# Mutating a nanobody against CopC

The target is the copper resistance protein CopC from Sphingomonadaceae, possibly a single domain of it.

Target sequence: MGKVTTIKLQFSEKLIAATVRADLVMTGMPGMTDHPPMKIAIGSALGKDGKSMTLIPKRALAPGTYRVTWSAAGADTHRKGSDFAFTVK

Starting nanobody, numbered sequentially along the chain: QVQLQESGGGLVQAGGSLRLSCAASGTTDSIGLMGWYRQAPGKEREFVATITYNGNTIYADSVKGRFTISRDNAKNTVYLQMNSLKPEDTAVYYCAVLDENRLSIGYDWDYWGQGTQVTVSS

Structure prediction before any mutation:
Amino acid sequence: MGKVTTIKLQFSEKLIAATVRADLVMTGMPGMTDHPPMKIAIGSALGKDGKSMTLIPKRALAPGTYRVTWSAAGADTHRKGSDFAFTVK
Amino acid sequence: QVQLQESGGGLVQAGGSLRLSCAASGTTDSIGLMGWYRQAPGKEREFVATITYNGNTIYADSVKGRFTISRDNAKNTVYLQMNSLKPEDTAVYYCAVLDENRLSIGYDWDYWGQGTQVTVSS
Repeated sequence: MGKVTTIKLQFSEKLIAATVRADLVMTGMPGMTDHPPMKIAIGSALGKDGKSMTLIPKRALAPGTYRVTWSAAGADTHRKGSDFAFTVK
Repeated sequence: QVQLQESGGGLVQAGGSLRLSCAASGTTDSIGLMGWYRQAPGKEREFVATITYNGNTIYADSVKGRFTISRDNAKNTVYLQMNSLKPEDTAVYYCAVLDENRLSIGYDWDYWGQGTQVTVSS
């Protein structure tokens, strides 16, 4: 995929803003086989209805592989979270 | 569709101030996040600031304490107050918005403005 300026997640329920936690790490670069993960500075924001979470990288993302890890509590107070990967080309 | 128009750019001496505005028009009912990016010649577009519908803000480290983002939801307008300007702040400044009703699979802003030039002389 091309340039990445946001990472937007959609949910079926409203999230509690104070409980939102998210990390973005770069897990690999082209041509590098032995590479420790590098944490990427981000901010996070909920959408107007509280059912979306957007991560804002504070610097342009270089080509490479990335992993998002997130957690938040919903209106029922149960915490949820997951992780996923994407590639910047 | 949303159209964005930036204004308020110009030439200013180092240490000076400018206030940028960006008005959104069109189908604006579902605008969520609004933000500012900048691009200097030969460099990649870089994050400056973003503001949520409810007024929560995120800033790039290089502008924190000097720049203030704000918005007027009734006017669908986002502002960037730029104080203590440095030559390094010279760039074209772009506003951007996320539309909460547009299906976005989550890797770019939905709409971008045309940009306004800010030039800070030493």

All structures and effects on binding described here are computed predictions, not measurements, and they may be mistaken.

## Step 1: Y107F/D108Q

Q: What happens when the nanobody's CDR3 receives Y107F/D108Q?

A: The modelled interface improves, and this variant becomes the parent, the best design so far and the basis for further mutations. Y107 rested against target M1, V4, I7 and F86, with its backbone hydrogen-bonded to that of target T5. F107 keeps all this and adds a backbone bond with target T6. At 108, glutamine trades aspartate's hydrogen bond to target T5 for one to the backbone of target K3, while the backbone link to T6 remains.

Phenylalanine plausibly suits the nonpolar patch, and glutamine is longer than aspartate and uncharged. Since the mutations arrive together, neither can claim the gain alone.

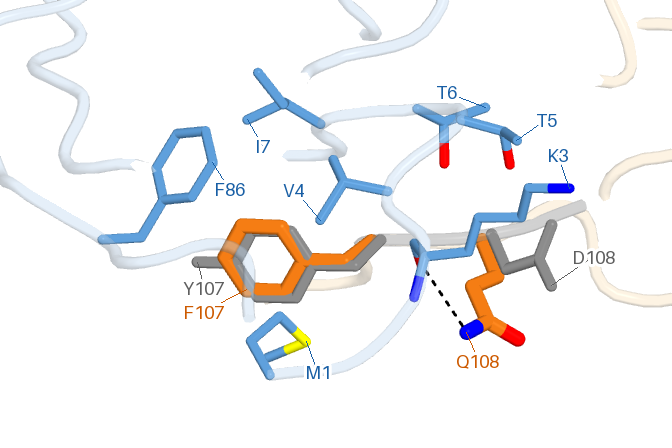
Y107F/D108Q beside target M1, K3, V4, T5, T6, I7 and F86, with old side chains in gray, new ones in orange and target residues in blue. Throughout, dashed lines are the polar contacts of just the one model drawn; the text goes by what most predictions agree on, which may be fewer bonds.

## Step 2: I58L/L103F

Q: How does the design respond to I58L in CDR2 together with L103F in CDR3?

A: It ranks far worse than the parent. I58 lay against target G43 and S44, while L103 only grazed target Q10. The variant cannot be placed reliably on the target, so its contacts are unknown. Leucine branches at a different carbon from isoleucine, and phenylalanine is bulkier than leucine; either change could spoil the fit.

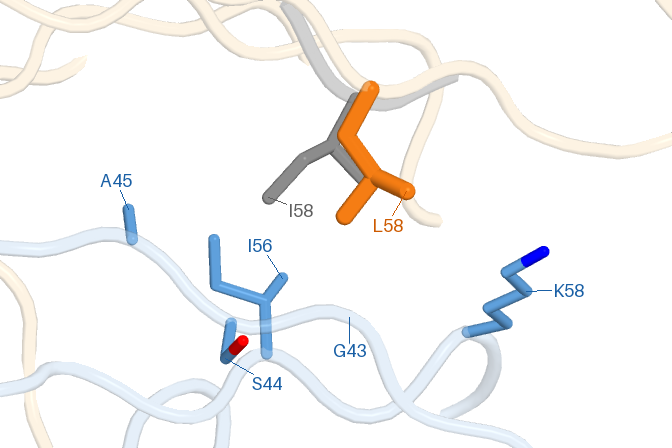
I58L with target G43, S44, A45, I56 and K58.

## Step 3: R102Q

Q: What does R102Q in CDR3 do?

A: The modelled interface deteriorates sharply, leaving no dependable binding arrangement. In the parent, R102 only brushes target K8, so direct contacts do not explain an effect this large. Arginine may help to shape the loop or balance the acidic residues near it in the nanobody, roles that neutral glutamine might not fill.

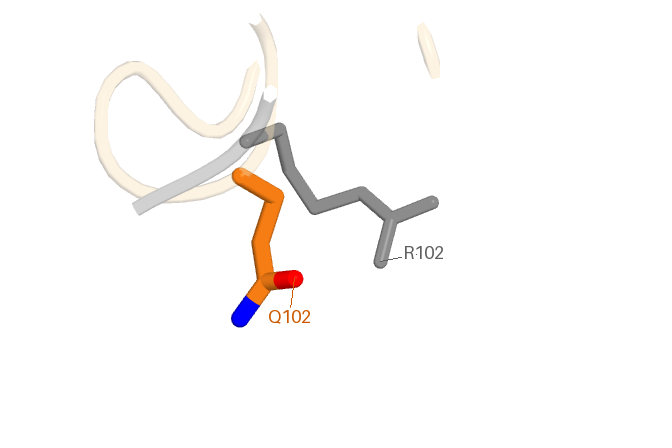
R102Q, with no target residue near enough to be drawn.

## Step 4: E100Q

Q: How does E100Q in CDR3 compare with the parent?

A: It ranks much worse. E100 sits against target G47 and K48 and hydrogen-bonds to the backbone of K48, but it also lies near the like-charged target D49. Glutamine would remove that repulsion while keeping the length, yet the model no longer settles on a position for the nanobody. Perhaps the carboxylate's value as a hydrogen-bond acceptor, close to a lysine, outweighs the cost of an acidic neighbour.

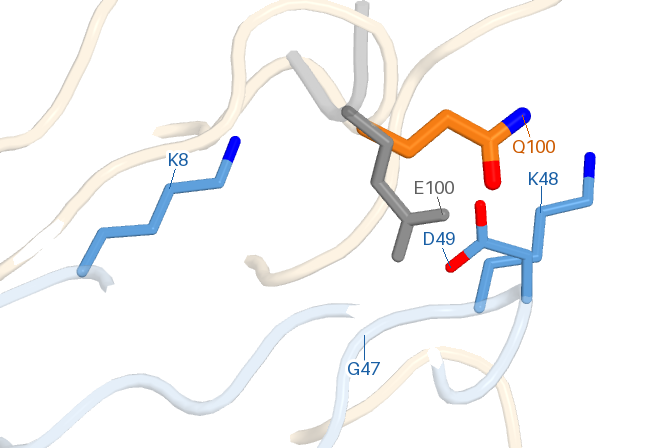
E100Q laid onto the parent's pose, with target K8, G47, K48 and D49.

## Step 5: Y53Q

Q: What follows from Y53Q in CDR2?

A: The ranking is again far worse. Y53 leans on target K48, whereas the glutamine variant yields no trustworthy complex. An aromatic ring offers a broad face for the long hydrocarbon stem of a lysine, which a narrow, flexible amide probably cannot replace.

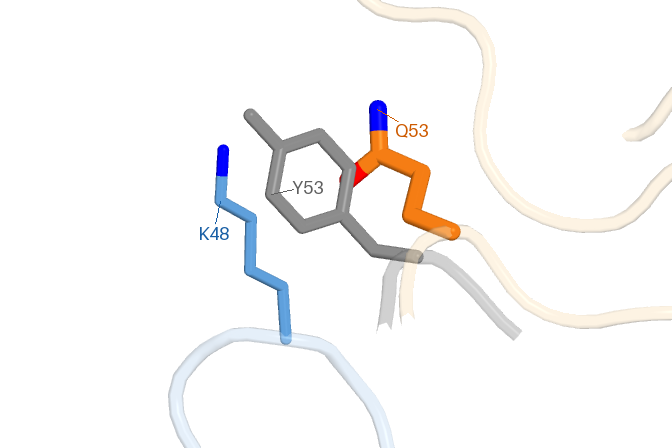
Y53Q next to target K48.

## Step 6: I105F

Q: What is the effect of I105F in CDR3?

A: The design ranks better and becomes the new parent, now carrying I105F/Y107F/D108Q. I105 had no consistent contact with the target, but F105 reaches L9 and F84, both in target strands. The longer, flat side chain seems to cover a hydrophobic surface that isoleucine left unused. Elsewhere, nanobody W109 loses a backbone hydrogen bond to target T5, a cost that the new packing apparently outweighs.

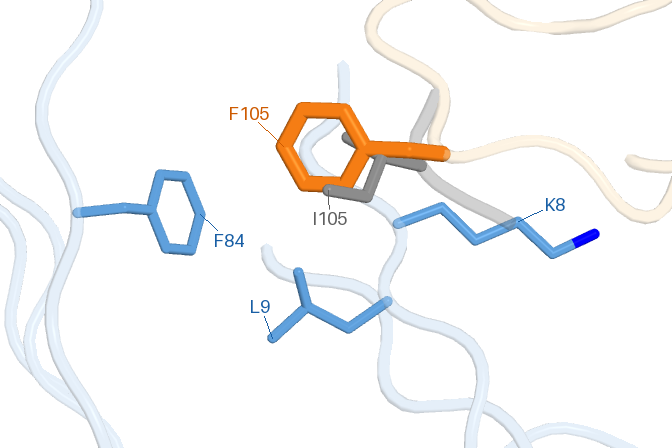
I105F with target K8, L9 and F84.

## Step 7: E100I/G106R

Q: How does CDR3 take the pair E100I/G106R?

A: The modelled interface deteriorates severely, and no clear placement emerges. Isoleucine cannot reproduce the side-chain hydrogen bond from E100 to the backbone of target K48. G106 had paired its backbone with that of target K8, and arginine would bring bulk and positive charge close to that lysine. Both are plausible causes, and this step cannot separate them.

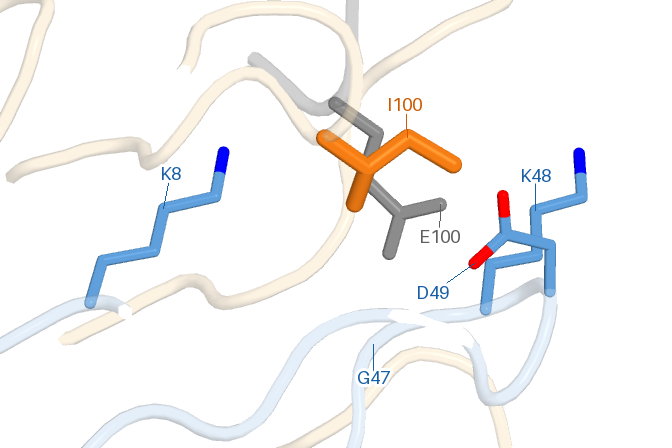
E100I laid onto the parent's pose, with target K8, G47, K48 and D49.

## Step 8: I58V

Q: Where does I58V in CDR2 leave the design?

A: It ranks far worse, with an uncertain position on the target. Valine keeps the branching of isoleucine but is a carbon shorter. Target G43 and S44, which I58 covered, have little side chain to offer, so the nanobody probably has to supply the reach itself.

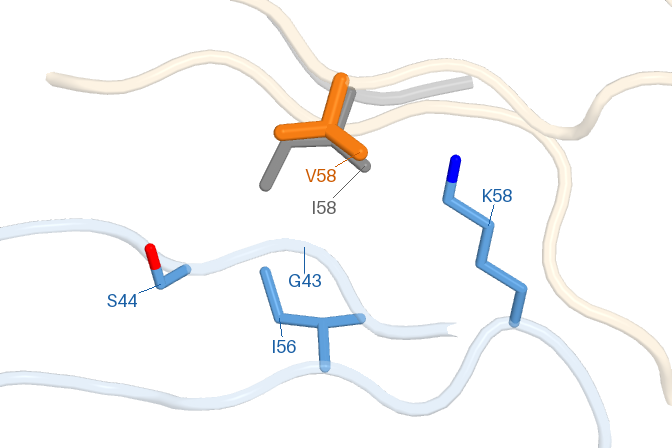
I58V with target G43, S44, I56 and K58.

## Step 9: F105I/F107Y

Q: What happens when F105I/F107Y restores the starting residues at these CDR3 positions?

A: The result ranks worse than the parent. The contacts of F105 with target L9 and F84 disappear with isoleucine. Y107 retains the packing of F107 against target V4, I7 and F86 and its backbone bonds with T5 and T6, but no longer touches M1.

The loss at 105 agrees with step 6 and may explain much of the decline. The tyrosine's share is unclear, especially as Y107 did reach target M1 in the starting design.

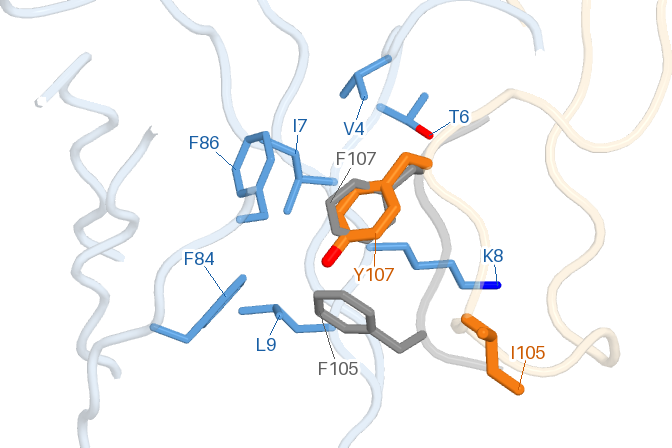
F105I/F107Y with target V4, T6, I7, K8, L9, F84 and F86.

## Step 10: Y53A

Q: How does the nanobody fare with Y53A in CDR2?

A: Its modelled interface deteriorates greatly. Where tyrosine lay against target K48, alanine hardly reaches it. Together with Y53Q, this suggests that the position needs a broad packing surface, which neither a methyl group nor a polar chain provides.

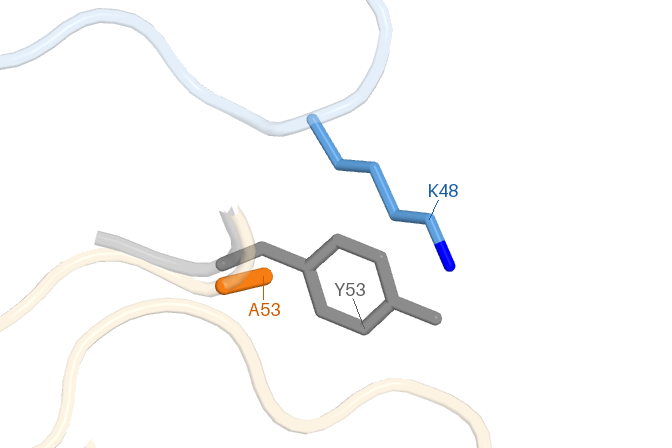
Y53A next to target K48.

## Step 11: D99G

Q: What comes of D99G in CDR3?

A: The variant ranks far worse and has no well-defined complex. D99 hydrogen-bonds to target K8 through its own backbone, which glycine could in principle also do, so that contact alone does not explain the result. Glycine may loosen the loop, or the aspartate side chain may help hold it in shape.

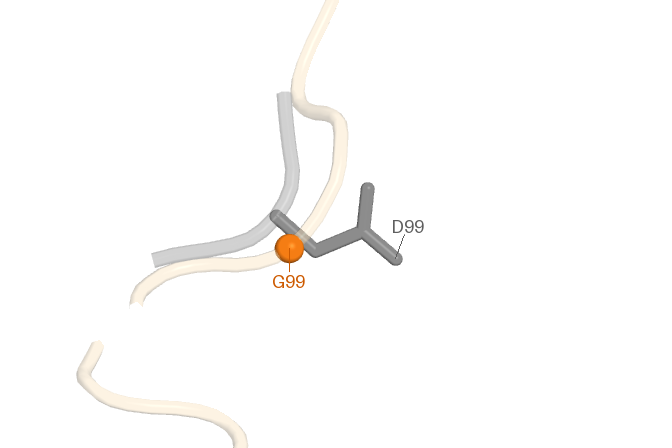
D99G laid onto the parent's pose, with no target residue near enough to be drawn.

## Step 12: F105I/F107D

Q: What does the CDR3 combination F105I/F107D produce?

A: A far worse ranking, without a credible placement on the target. The mutations remove the ring that met target L9 and F84 and the ring that met target M1, V4, I7 and F86.

Step 9 also had I105 and differed only in having tyrosine at 107, yet it kept a defined interface and lost less ground. The extra damage therefore points to D107, probably because a short, charged side chain is poorly suited to a hydrophobic patch.

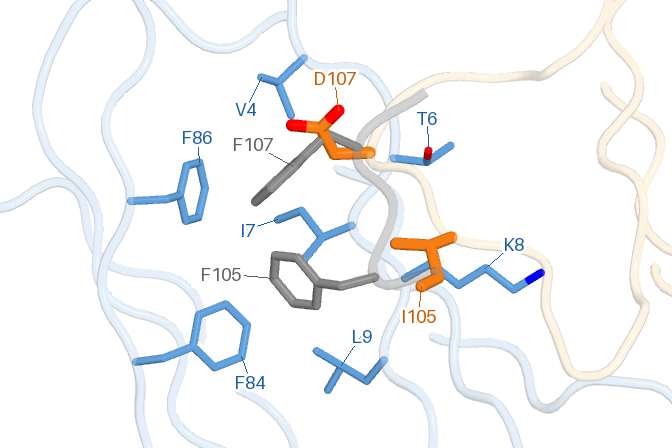
F105I/F107D with target V4, T6, I7, K8, L9, F84 and F86.

## Step 13: I58A

Q: How does I58A in CDR2 rank?

A: Much worse than the parent, and the model is unsure where the nanobody sits. Alanine removes most of the side chain that covered target G43 and S44. As with valine, lost reach is a likely cause. Leucine appeared only alongside L103F, so whether another side chain of the same size could serve remains open.

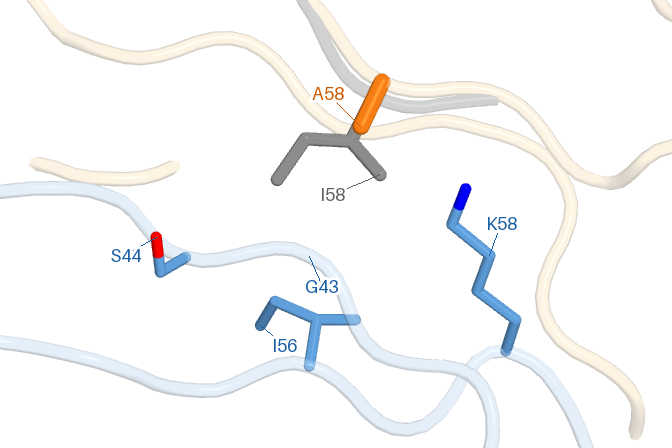
I58A laid onto the parent's pose, with target G43, S44, I56 and K58.

## Step 14: E100D

Q: What changes with E100D in CDR3?

A: The modelled interface deteriorates, though less than it did with E100Q. D100 keeps the hydrogen bond to the backbone of target K48, gains a link from its own backbone to target K8 and is no longer close to target D49. However, it loses the packing of E100 against target G47 and K48, and nanobody F107 loses touch with target M1.

Both charge and length seem to matter: aspartate preserves the acidic group, but only glutamate also spans the distance needed to pack.

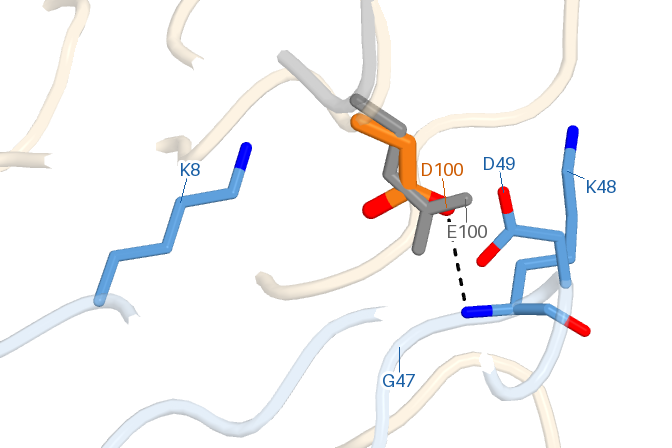
E100D with target K8, G47, K48 and D49.

## Step 15: Y53P/E100D

Q: What results from Y53P in CDR2 combined with E100D in CDR3?

A: The pair ranks far worse, and no reliable complex is predicted. In the parent, both Y53 and E100 rest on target K48. E100D alone was less damaging, so proline appears to add to the loss, at least in this combination. It removes the aromatic face and may also distort the CDR2 backbone.

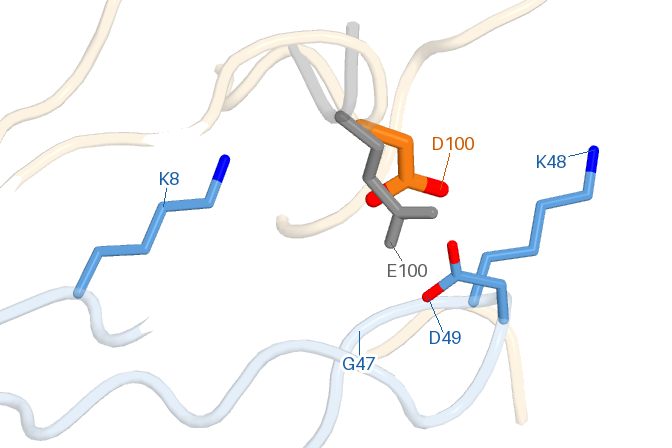
E100D from the Y53P/E100D variant, laid onto the parent's pose, with target K8, G47, K48 and D49.

## Step 16: L33I

Q: What does L33I in CDR1 do to the design?

A: It ranks worse. L33 touches both A45 and T54 of the target, whereas I33 keeps only A45. Nanobody T50 gains contact with target I56, but this does not make up the difference. Leucine carries its branch farther from the backbone, which may be what lets it bridge these strand residues.

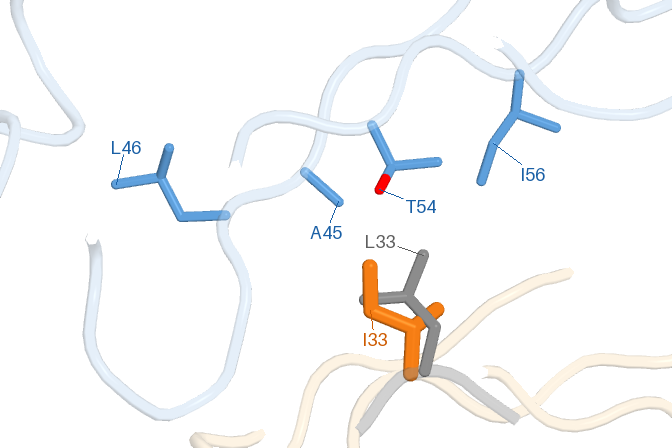
L33I with target A45, L46, T54 and I56.

## The resulting design: I105F/Y107F/D108Q

The best design overall is the parent from step 6. It ranks better than the starting nanobody, and its interface is predicted with confidence.

Final sequence: QVQLQESGGGLVQAGGSLRLSCAASGTTDSIGLMGWYRQAPGKEREFVATITYNGNTIYADSVKGRFTISRDNAKNTVYLQMNSLKPEDTAVYYCAVLDENRLSFGFQWDYWGQGTQVTVSS

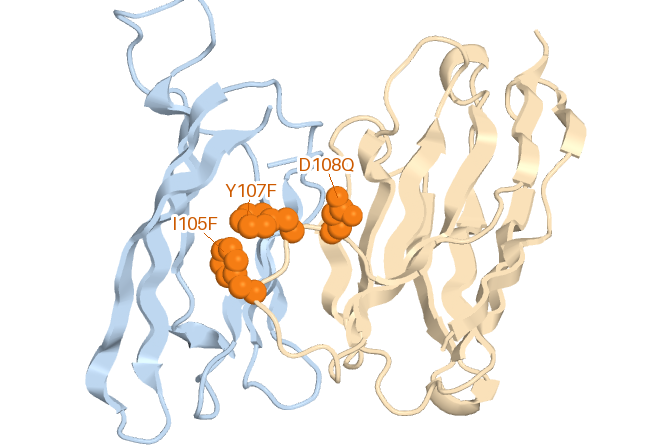
The whole final complex, with the target in pale blue, the nanobody in pale orange and the side chains that differ from the start as orange spheres.

## What CopC wants from a binder

The predictions favor a CDR3 that runs along the target's N-terminal segment, with nanobody G106, F107 and Q108 hydrogen-bonding through their backbones to target K8, T5 and T6. They also favor aromatic rings over the adjacent hydrophobic surface: F105 on target L9 and F84, and F107 on target M1, V4, I7 and F86. I105F is the only gain traced to a single mutation; Y107F and D108Q are supported as a pair.

Around target K48, the preferred partners are an aromatic Y53 and a long, acidic E100, despite the nearby target D49. On the target's strands, aliphatic shape matters: L33 suits A45 and T54, and I58 suits G43 and S44. Nanobody Y37, E44, F47, L98 and W109 also touch the target, but were never varied.

The predictions argue against shortening 58, removing the ring at 53, neutralizing or shortening E100, using isoleucine at 33 and placing aspartate at 107. They also favor keeping D99 and R102, whose backbones bond to target K8 in the final model and whose replacements cost far more than their contacts would suggest.